# Tuning a minibinder against a Vibrio cholerae CapR homology domain-containing protein

The target is the CapR homology domain-containing protein from Vibrio cholerae.

Target sequence: MKITRLQREFIGEQFHTPKGGTLTVTGITDQTSGRNAVFTLECSICSVDEVLFPDGFASTKSNLVCNQRVPCPCSGRYKYSPNQYHILVQRNCVQKGYTLLEFGAESGEWFGASKTPITLLNPKTGRTWTTTVYGFLNT

Starting binder: QQELNGKGSPKTRRRRLAQEMYLAATRLFQKAIRELAKREKPGSESFLAEHAFIFKHYLAFTSLLQ

Modelled complex:
Amino acid sequence: MKITRLQREFIGEQFHTPKGGTLTVTGITDQTSGRNAVFTLECSICSVDEVLFPDGFASTKSNLVCNQRVPCPCSGRYKYSPNQYHILVQRNCVQKGYTLLEFGAESGEWFGASKTPITLLNPKTGRTWTTTVYGFLNT
Amino acid sequence: QQELNGKGSPKTRRRRLAQEMYLAATRLFQKAIRELAKREKPGSESFLAEHAFIFKHYLAFTSLLQ
């Protein structure tokens, strides 16, 4: 893939995040958003979690410079993938002492965090129950 | 460190593998606990002991992926 001089010069640019981190442009991908090239970024806070964020973050130059959008979880606008939610739910179960019996619907379809079910066990009481991904993570 | 052509670096490939292994271990752990729950009443002494054993091994396995 050919990249322009201006795209190459953007690599290494830094932006502050709302949580006091630093985003650094680390490279460029083959993908585009509309006609805009998609760059990769690492966040000094979020990217330390390599299991949750193995590929770092992605954005366009216009979103970073013109719209001042933050592509990592320092922003409340970040959207986790289904696999990232699975990791978050499992970690939250460990923290709370629960056991995750099932993540998602039997069909495998993702209905979004607010609607996708999870099934939990409290091993101390033997209680099982079902809730949503989002409901569980916000309790 | 910088990716000019969209190719994954060796570090990025290792991190992707680590995530895939974490998820695979999580799914295996969930299956094991579901199978135990079918055979043992939750809250029984044997369920709690075997659950703790499976959970301990899950934590040890996932720690290798840091």
């Amino acid at each position: 893939m050919k990249i322009t001089r201006l795209q190459r010069e953007f690599i290494g640019e830094q932006f502050h995040t709302p949580k006091g981190g630093t985003l650094t442009v680390t490279g460029i991908t083959d993908q585009t958003s509309g006609r805009n090239a998609v760059f990769t970024l690492e966040c000094s806070i979020c990217s330390v979690d390599e299991v949750l964020f193995p590929d770092g973050f992605a954005s366009t130059k216009s979103n970073l410079v013109c719209n001042q959008r933050v592509p990592c979880p320092c922003s409340g606008r970040y959207k986790y993938s289904p696999n990232q939610y699975h990791i978050l739910v499992q970690r939250n179960c460990v923290q709370k002492g629960y056991t995750l019996l099932e993540f998602g619907a039997e069909s495998g379809e993702w209905f979004g965090a607010s609607k996708t079910p999870i099934t939990l066990l409290n091993p101390k009481t033997g209680r099982t129950w079902t809730t949503t991904v989002y409901g569980f993570l916000n309790t | 460190q910088q990716e000019l052509n969209g190719k994954g670096s060796p570090k990025t490939r290792r991190r992707r593998l680590a995530q895939e292994m974490y998820l695979a271990a999580t799914r295996l752990f969930q299956k094991a606990i579901r199978e135990l729950a079918k055979r043992e009443k939750p809250g029984s002494e044997s369920f709690l002991a075997e659950h703790a054993f499976i959970f301990k091994h899950y934590l040890a396995f996932t720690s290798l992926l840091q």

Every structure and effect described here is computed, and none is confirmed by experiment.

## The two helices and the leading loop

Next to the starting binder, our first working design, the Arg15Glu variant is predicted to bind worse. In the binder's first helix, Arg15 forms salt bridges with target Glu42 and Glu50. Glutamate still rests against target Glu50 and Pro54, but it gives up both bridges and brings like charges together, a likely source of repulsion.

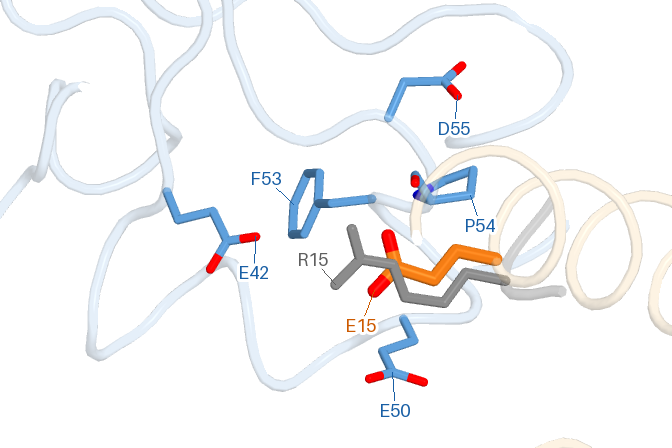
Arg15Glu near target Glu42, Glu50 and Pro54, with the old side chain gray, the new one orange and target residues blue. The close-ups each come from a single predicted structure, whose polar contacts are dashed; the text follows the consensus of the predictions, so the two can differ.

Pairing Gly6Asn with Thr26His gives a predicted loss. Asn6, in the leading loop, gains a hydrogen bond to the target's own Thr26, while binder His26, in the first helix, hydrogen-bonds to target Gln90 where threonine packed. Other contacts come and go, including the loss of binder Tyr58's packing against Gln90. Neither replacement can be blamed alone.

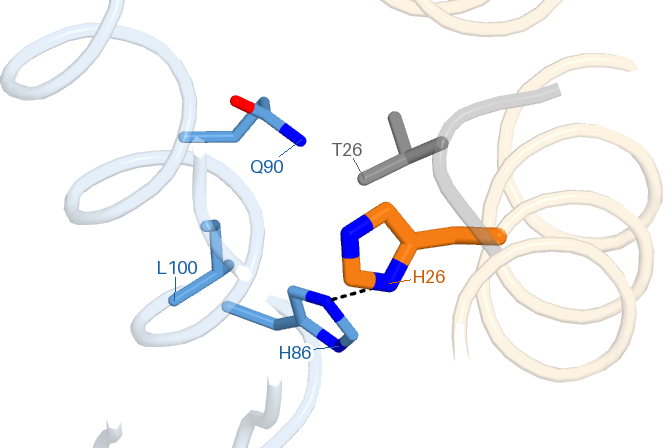
Thr26His beside target His86, Gln90 and Leu100.

The Leu48Phe variant's modelled affinity seems about the same as the working design's. Either side chain reaches from the second helix to target Pro123, and nearby gains and losses appear to cancel. Leucine stays.

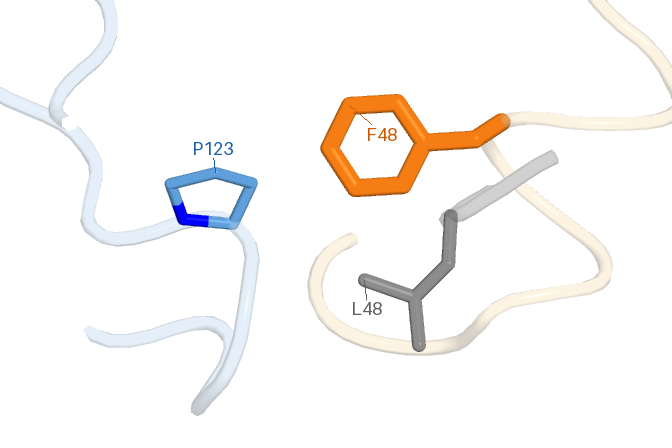
Leu48Phe beside target Pro123.

With Thr26Lys in place, the binder is predicted to fall far short of the working design. Threonine sits against target Gln90, whereas the lysine variant cannot be placed reliably on the target. A long, charged side chain may fit poorly in this central spot.

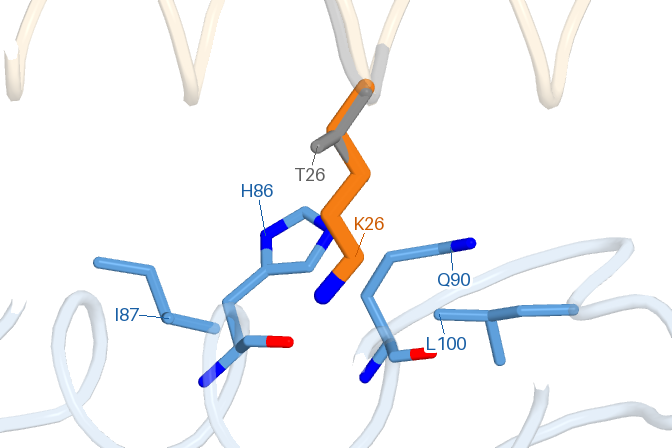
Thr26Lys, laid onto the earlier design's pose, near target His86, Ile87, Gln90 and Leu100.

## Along the first helix

Next to the working design, the Arg34Glu variant is expected to bind far worse. Arg34 lies against target Leu101 and hydrogen-bonds to its backbone. The variant has no dependable pose to inspect, but glutamate cannot donate that bond and might be repelled by target Glu102.

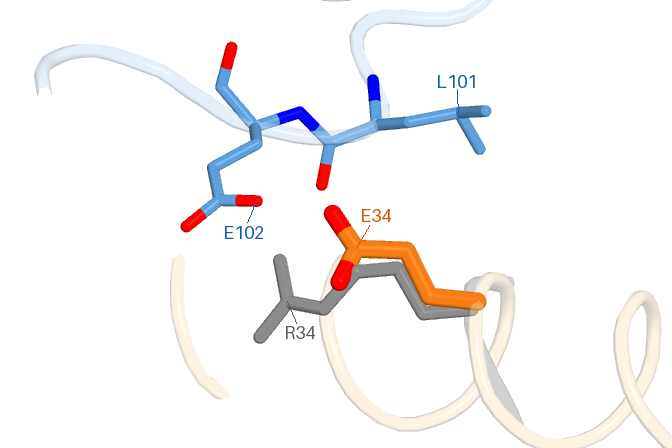
Arg34Glu, laid onto the earlier design's pose, near target Leu101 and Glu102.

For Tyr22Gln with Gln30Arg, the computed verdict is a large loss. Tyr22 covers the target's hydrophobic Val51 and Ile87, while Gln30 hydrogen-bonds to target His86 and touches Leu100 and Leu101. The variant's binding mode is uncertain, and the missing ring, the added charge or both could be responsible.

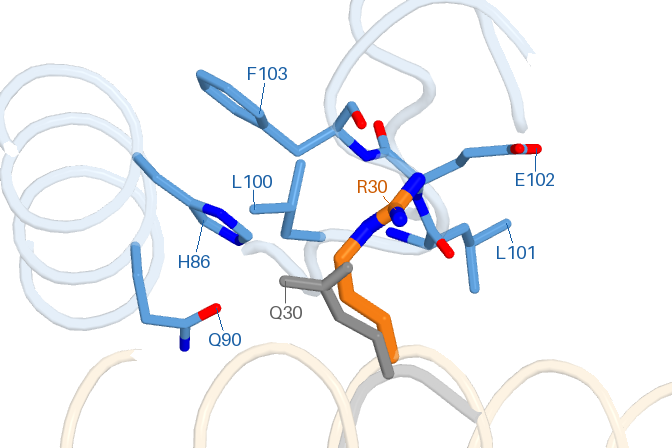
Gln30Arg, laid onto the earlier design's pose, near target His86, Gln90, Leu100 and Leu101.

The Gln30Trp variant's predicted affinity appears far lower than the working design's. Again, no trustworthy arrangement emerges. The space glutamine occupies between target His86 and Leu100 is plausibly too tight for a rigid indole ring.

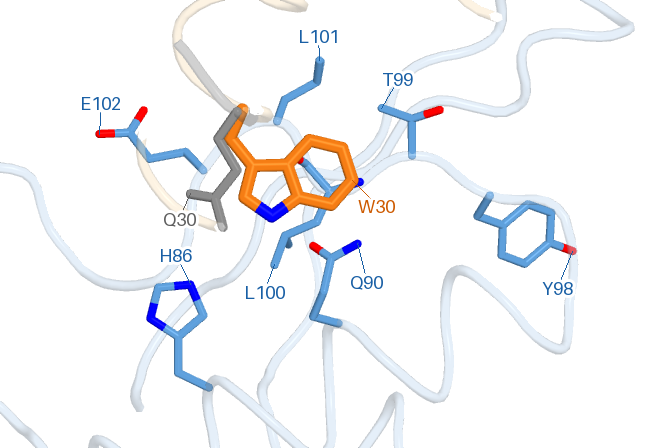
Gln30Trp, laid onto the earlier design's pose, near target His86, Gln90, Leu100 and Leu101.

With Arg15Ala in place, the binder roughly matches the working design in the predictions. Alanine loses both salt bridges and touches only target Pro54, while contacts elsewhere rearrange. The bridges thus look dispensable, suggesting that glutamate's earlier cost comes from its negative charge. The working design keeps Arg15.

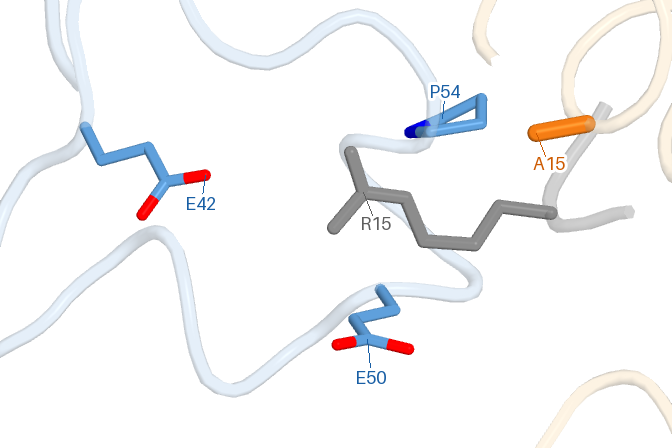
Arg15Ala near target Glu42, Glu50 and Pro54.

Next to the working design, the Gln19Arg variant is predicted to bind better. Gln19 hydrogen-bonds to the backbone of target Val51 and nestles among Val51, Pro54 and Ile87. Arginine, rich in hydrogen-bond donors, keeps these contacts and also reaches the backbone of target Leu52. The pose shifts too, bringing binder Glu3 to target Ser81 and Gln84, so the gain may not be purely local. Arg19 is carried forward.

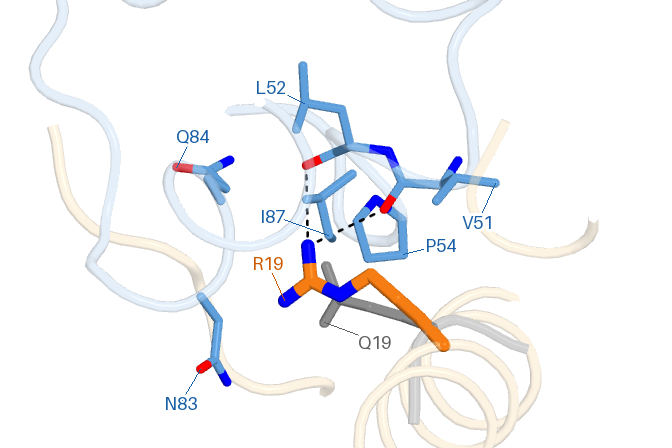
Gln19Arg among target Val51, Leu52, Pro54 and Ile87.

Combining Leu23Glu and Ile33Arg brings a large predicted loss. Leu23 lies against target Asn83 and His86, and Ile33 against Thr99 and Leu101 on a target strand. The variant finds no convincing pose. Burying charges in place of hydrophobic side chains is probably costly, though the two effects cannot be separated.

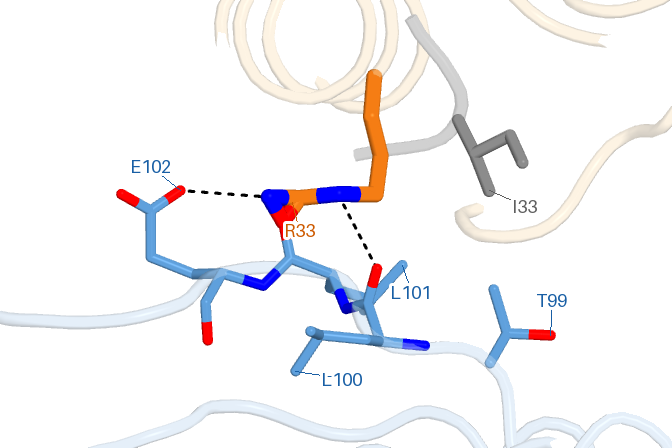
Ile33Arg near target Thr99, Leu100, Leu101 and Glu102.

## Around target Asp55

With Glu3Thr and Gly6Asp together, modelled affinity seems far lower than the working design's. In the leading loop, Thr3 loses glutamate's contacts with target Ser81 and Gln84, and Asp6 loses glycine's backbone hydrogen bond to target Asp55. Binder Leu4 also lets go of the target. Aspartate may be unwelcome near Asp55, but this variant does not isolate it.

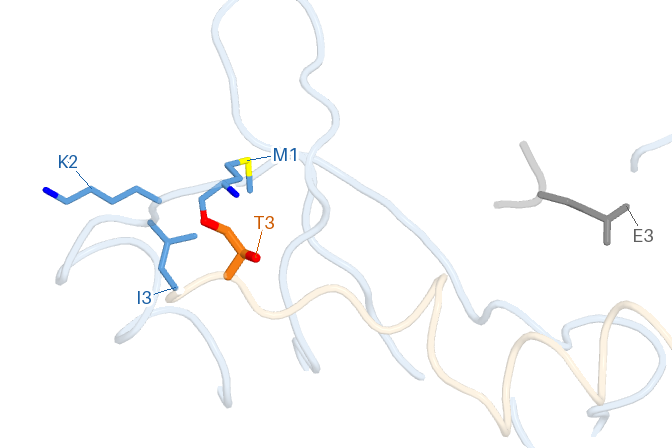
Glu3Thr, with the old binder laid onto the new pose, near target Met1, Lys2 and Ile3.

With Arg16Asn in place, the binder is predicted to underperform the working design by a wide margin. This first-helix position still touches target Pro54, but its salt bridge to Asp55 becomes a hydrogen bond, and binder Glu3 loses its contacts. A short, neutral amide seems a poor substitute for a positive charge facing that aspartate.

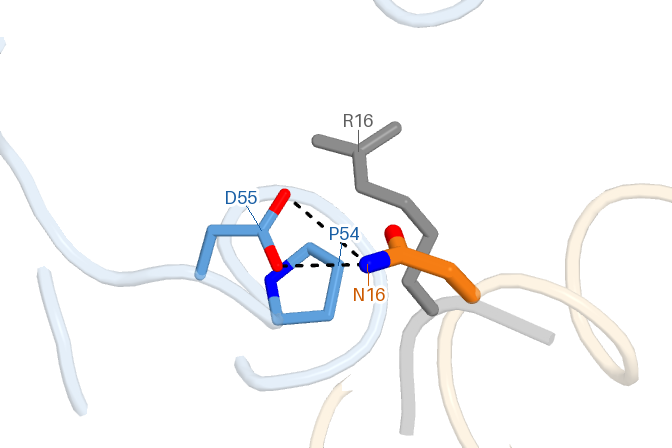
Arg16Asn beside target Pro54 and Asp55.

## Facing the target helix from Ile87 to Val94

Next to the working design, the Tyr58Met variant is computed to bind better. In the second helix, Tyr58 touches target Thr99 and hydrogen-bonds to Gln90 and the Leu100 backbone, whereas methionine only grazes Gln90 and Val94. The pose shifts: binder Tyr22 settles against target Val51, Ile87 and Gln90, and binder Glu3 leaves its contacts, including an unfavorable approach to target Asp55. This repositioning may explain the gain better than methionine's own contacts do. Met58 joins the working design.

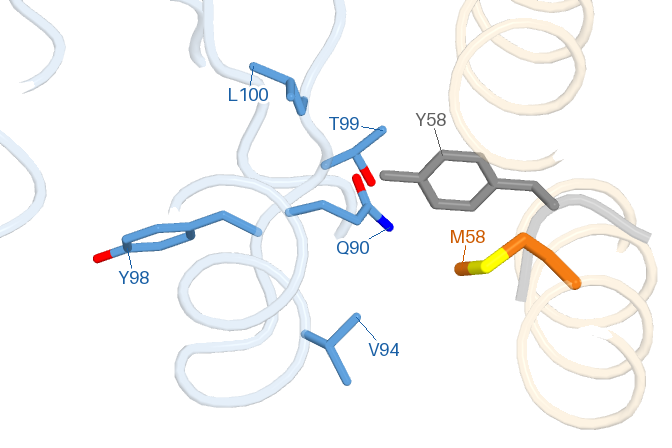
Tyr58Met near target Gln90, Val94, Thr99 and Leu100.

For the reversal Arg19Gln, the verdict is a predicted gain. In the current pose, arginine rests on target Pro54 and Ile87 without its earlier hydrogen bonds. Glutamine restores the bonds to the Val51 and Leu52 backbone and adds packing against Val51. The preferred side chain seems to be whichever can reach that backbone from a given pose. Gln19 is kept.

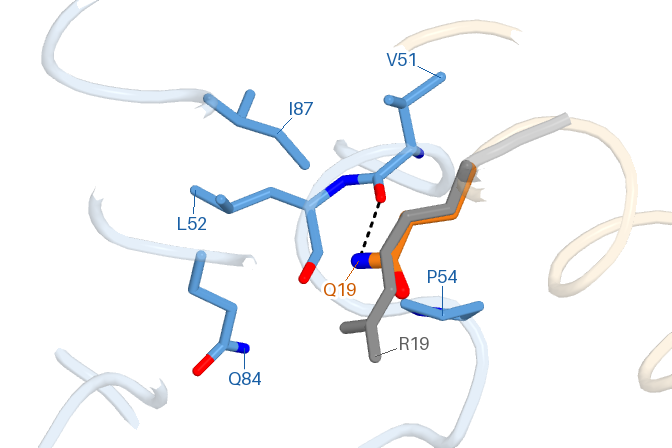
Arg19Gln among target Val51, Leu52, Pro54 and Ile87.

With Phe55Lys and Met58Tyr together, predicted affinity appears higher than the working design's. Phe55, in the second helix, leans on target Val94, which lysine scarcely reaches. The restored Tyr58 packs against target Gln90 and hydrogen-bonds to it, and binder Gln30 gains a bond to the same residue. That polar network may help, though this comparison alone cannot divide the credit. Both replacements are carried forward.

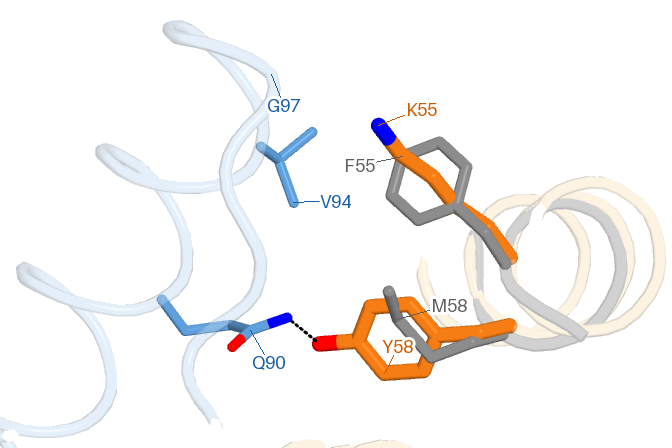
Met58Tyr and Phe55Lys near target Gln90, Val94 and Gly97.

## The acidic edges and the target strand at Leu100

With Arg15Ile and Arg34His in place, the binder is expected to underperform the working design. Ile15 keeps the packing against target Glu50 and Pro54 but loses the salt bridge to Glu42. His34 still bonds to the backbone of target Leu101, but no longer packs there, and its link to Glu102 changes from a salt bridge to a hydrogen bond. The earlier tolerance of Ala15 points toward position 34 as the cause, without proving it.

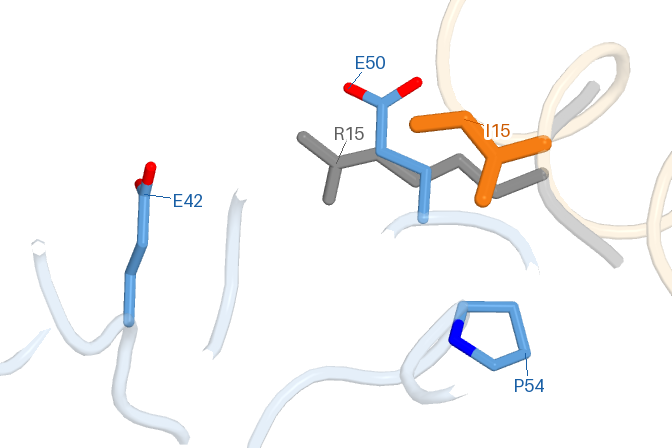
Arg15Ile near target Glu42, Glu50 and Pro54.

Next to the working design, the Glu3Asp variant is predicted to bind about equally well. Glu3 now has no lasting contact, and aspartate only brushes target Thr26, so shortening this loop side chain probably changes little. Glu3 stays.

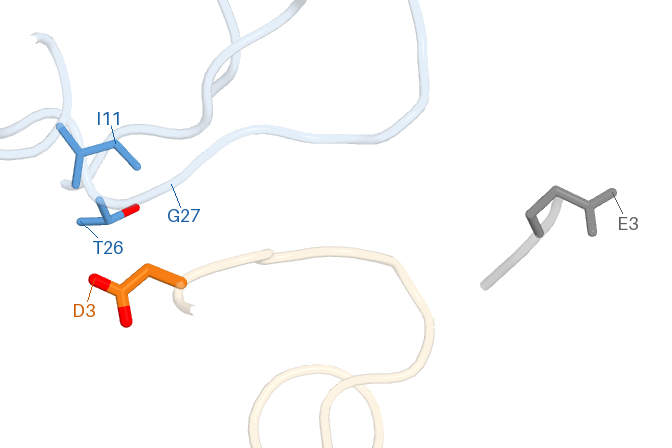
Glu3Asp, with the old binder laid onto the new pose, near target Ile11, Thr26 and Gly27.

For Gln30Thr, the computed verdict is roughly neutral. Glutamine hydrogen-bonds to target His86 and Gln90, while threonine instead bonds to the Leu100 backbone and rests against Leu101. A compact polar residue can apparently find alternative partners here. Gln30 is retained.

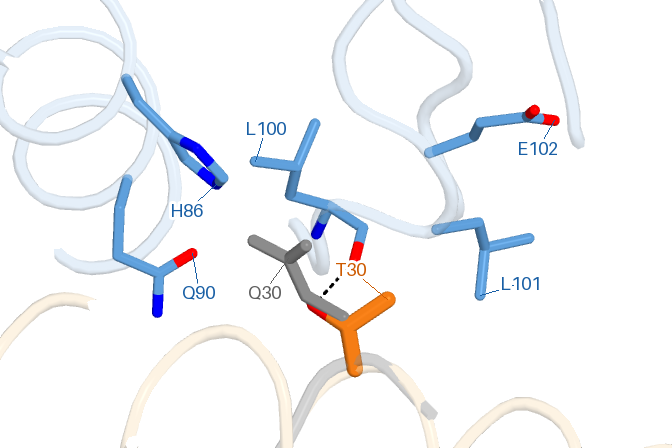
Gln30Thr among target His86, Gln90, Leu100 and Leu101.

## The interface as a whole

The best design overall is: QQELNGKGSPKTRRRRLAQEMYLAATRLFQKAIRELAKREKPGSESFLAEHAFIKKHYLAFTSLLQ

It is predicted to bind far better than the start, with a confidently modelled interface. Positions 19 and 58 have returned to their original residues, so this comparison isolates Phe55Lys. Lysine's slight contact with the target does not explain the size of its benefit.

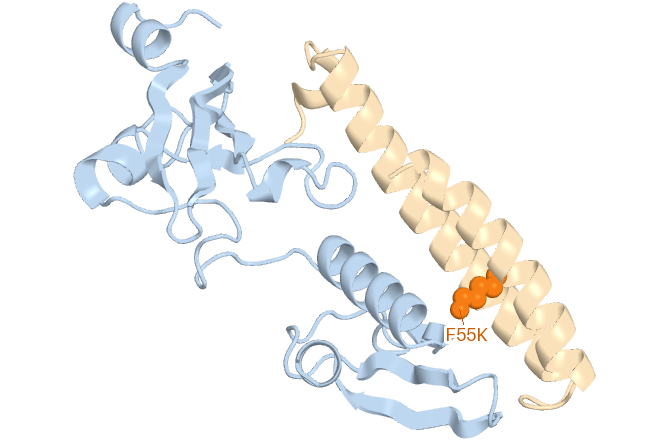
The final complex, with the target pale blue, the binder pale orange and the Phe55Lys side chain as orange spheres.

The predictions favor a first helix that carries most of the interface, with arginines at binder positions 16 and 34 facing target Asp55 and Glu102. Between them, position 19 suits a hydrogen-bond donor that reaches the backbone at target Val51, position 26 a small residue such as threonine, and position 30 a modest polar one such as glutamine or threonine. Binder Tyr22, Leu23 and Ile33 supply hydrophobic packing that seems worth keeping, although each is tested only in a double replacement.

On the second helix, the predictions favor lysine over phenylalanine at position 55, alongside Tyr58 bonded to target Gln90. Methionine also serves at 58 in a shifted pose, and position 48 accepts leucine or phenylalanine. The predictions argue against negative charge at binder positions 15 and 34, asparagine at 16, lysine at 26, a bulky ring at 30, and charges placed together at 23 and 33.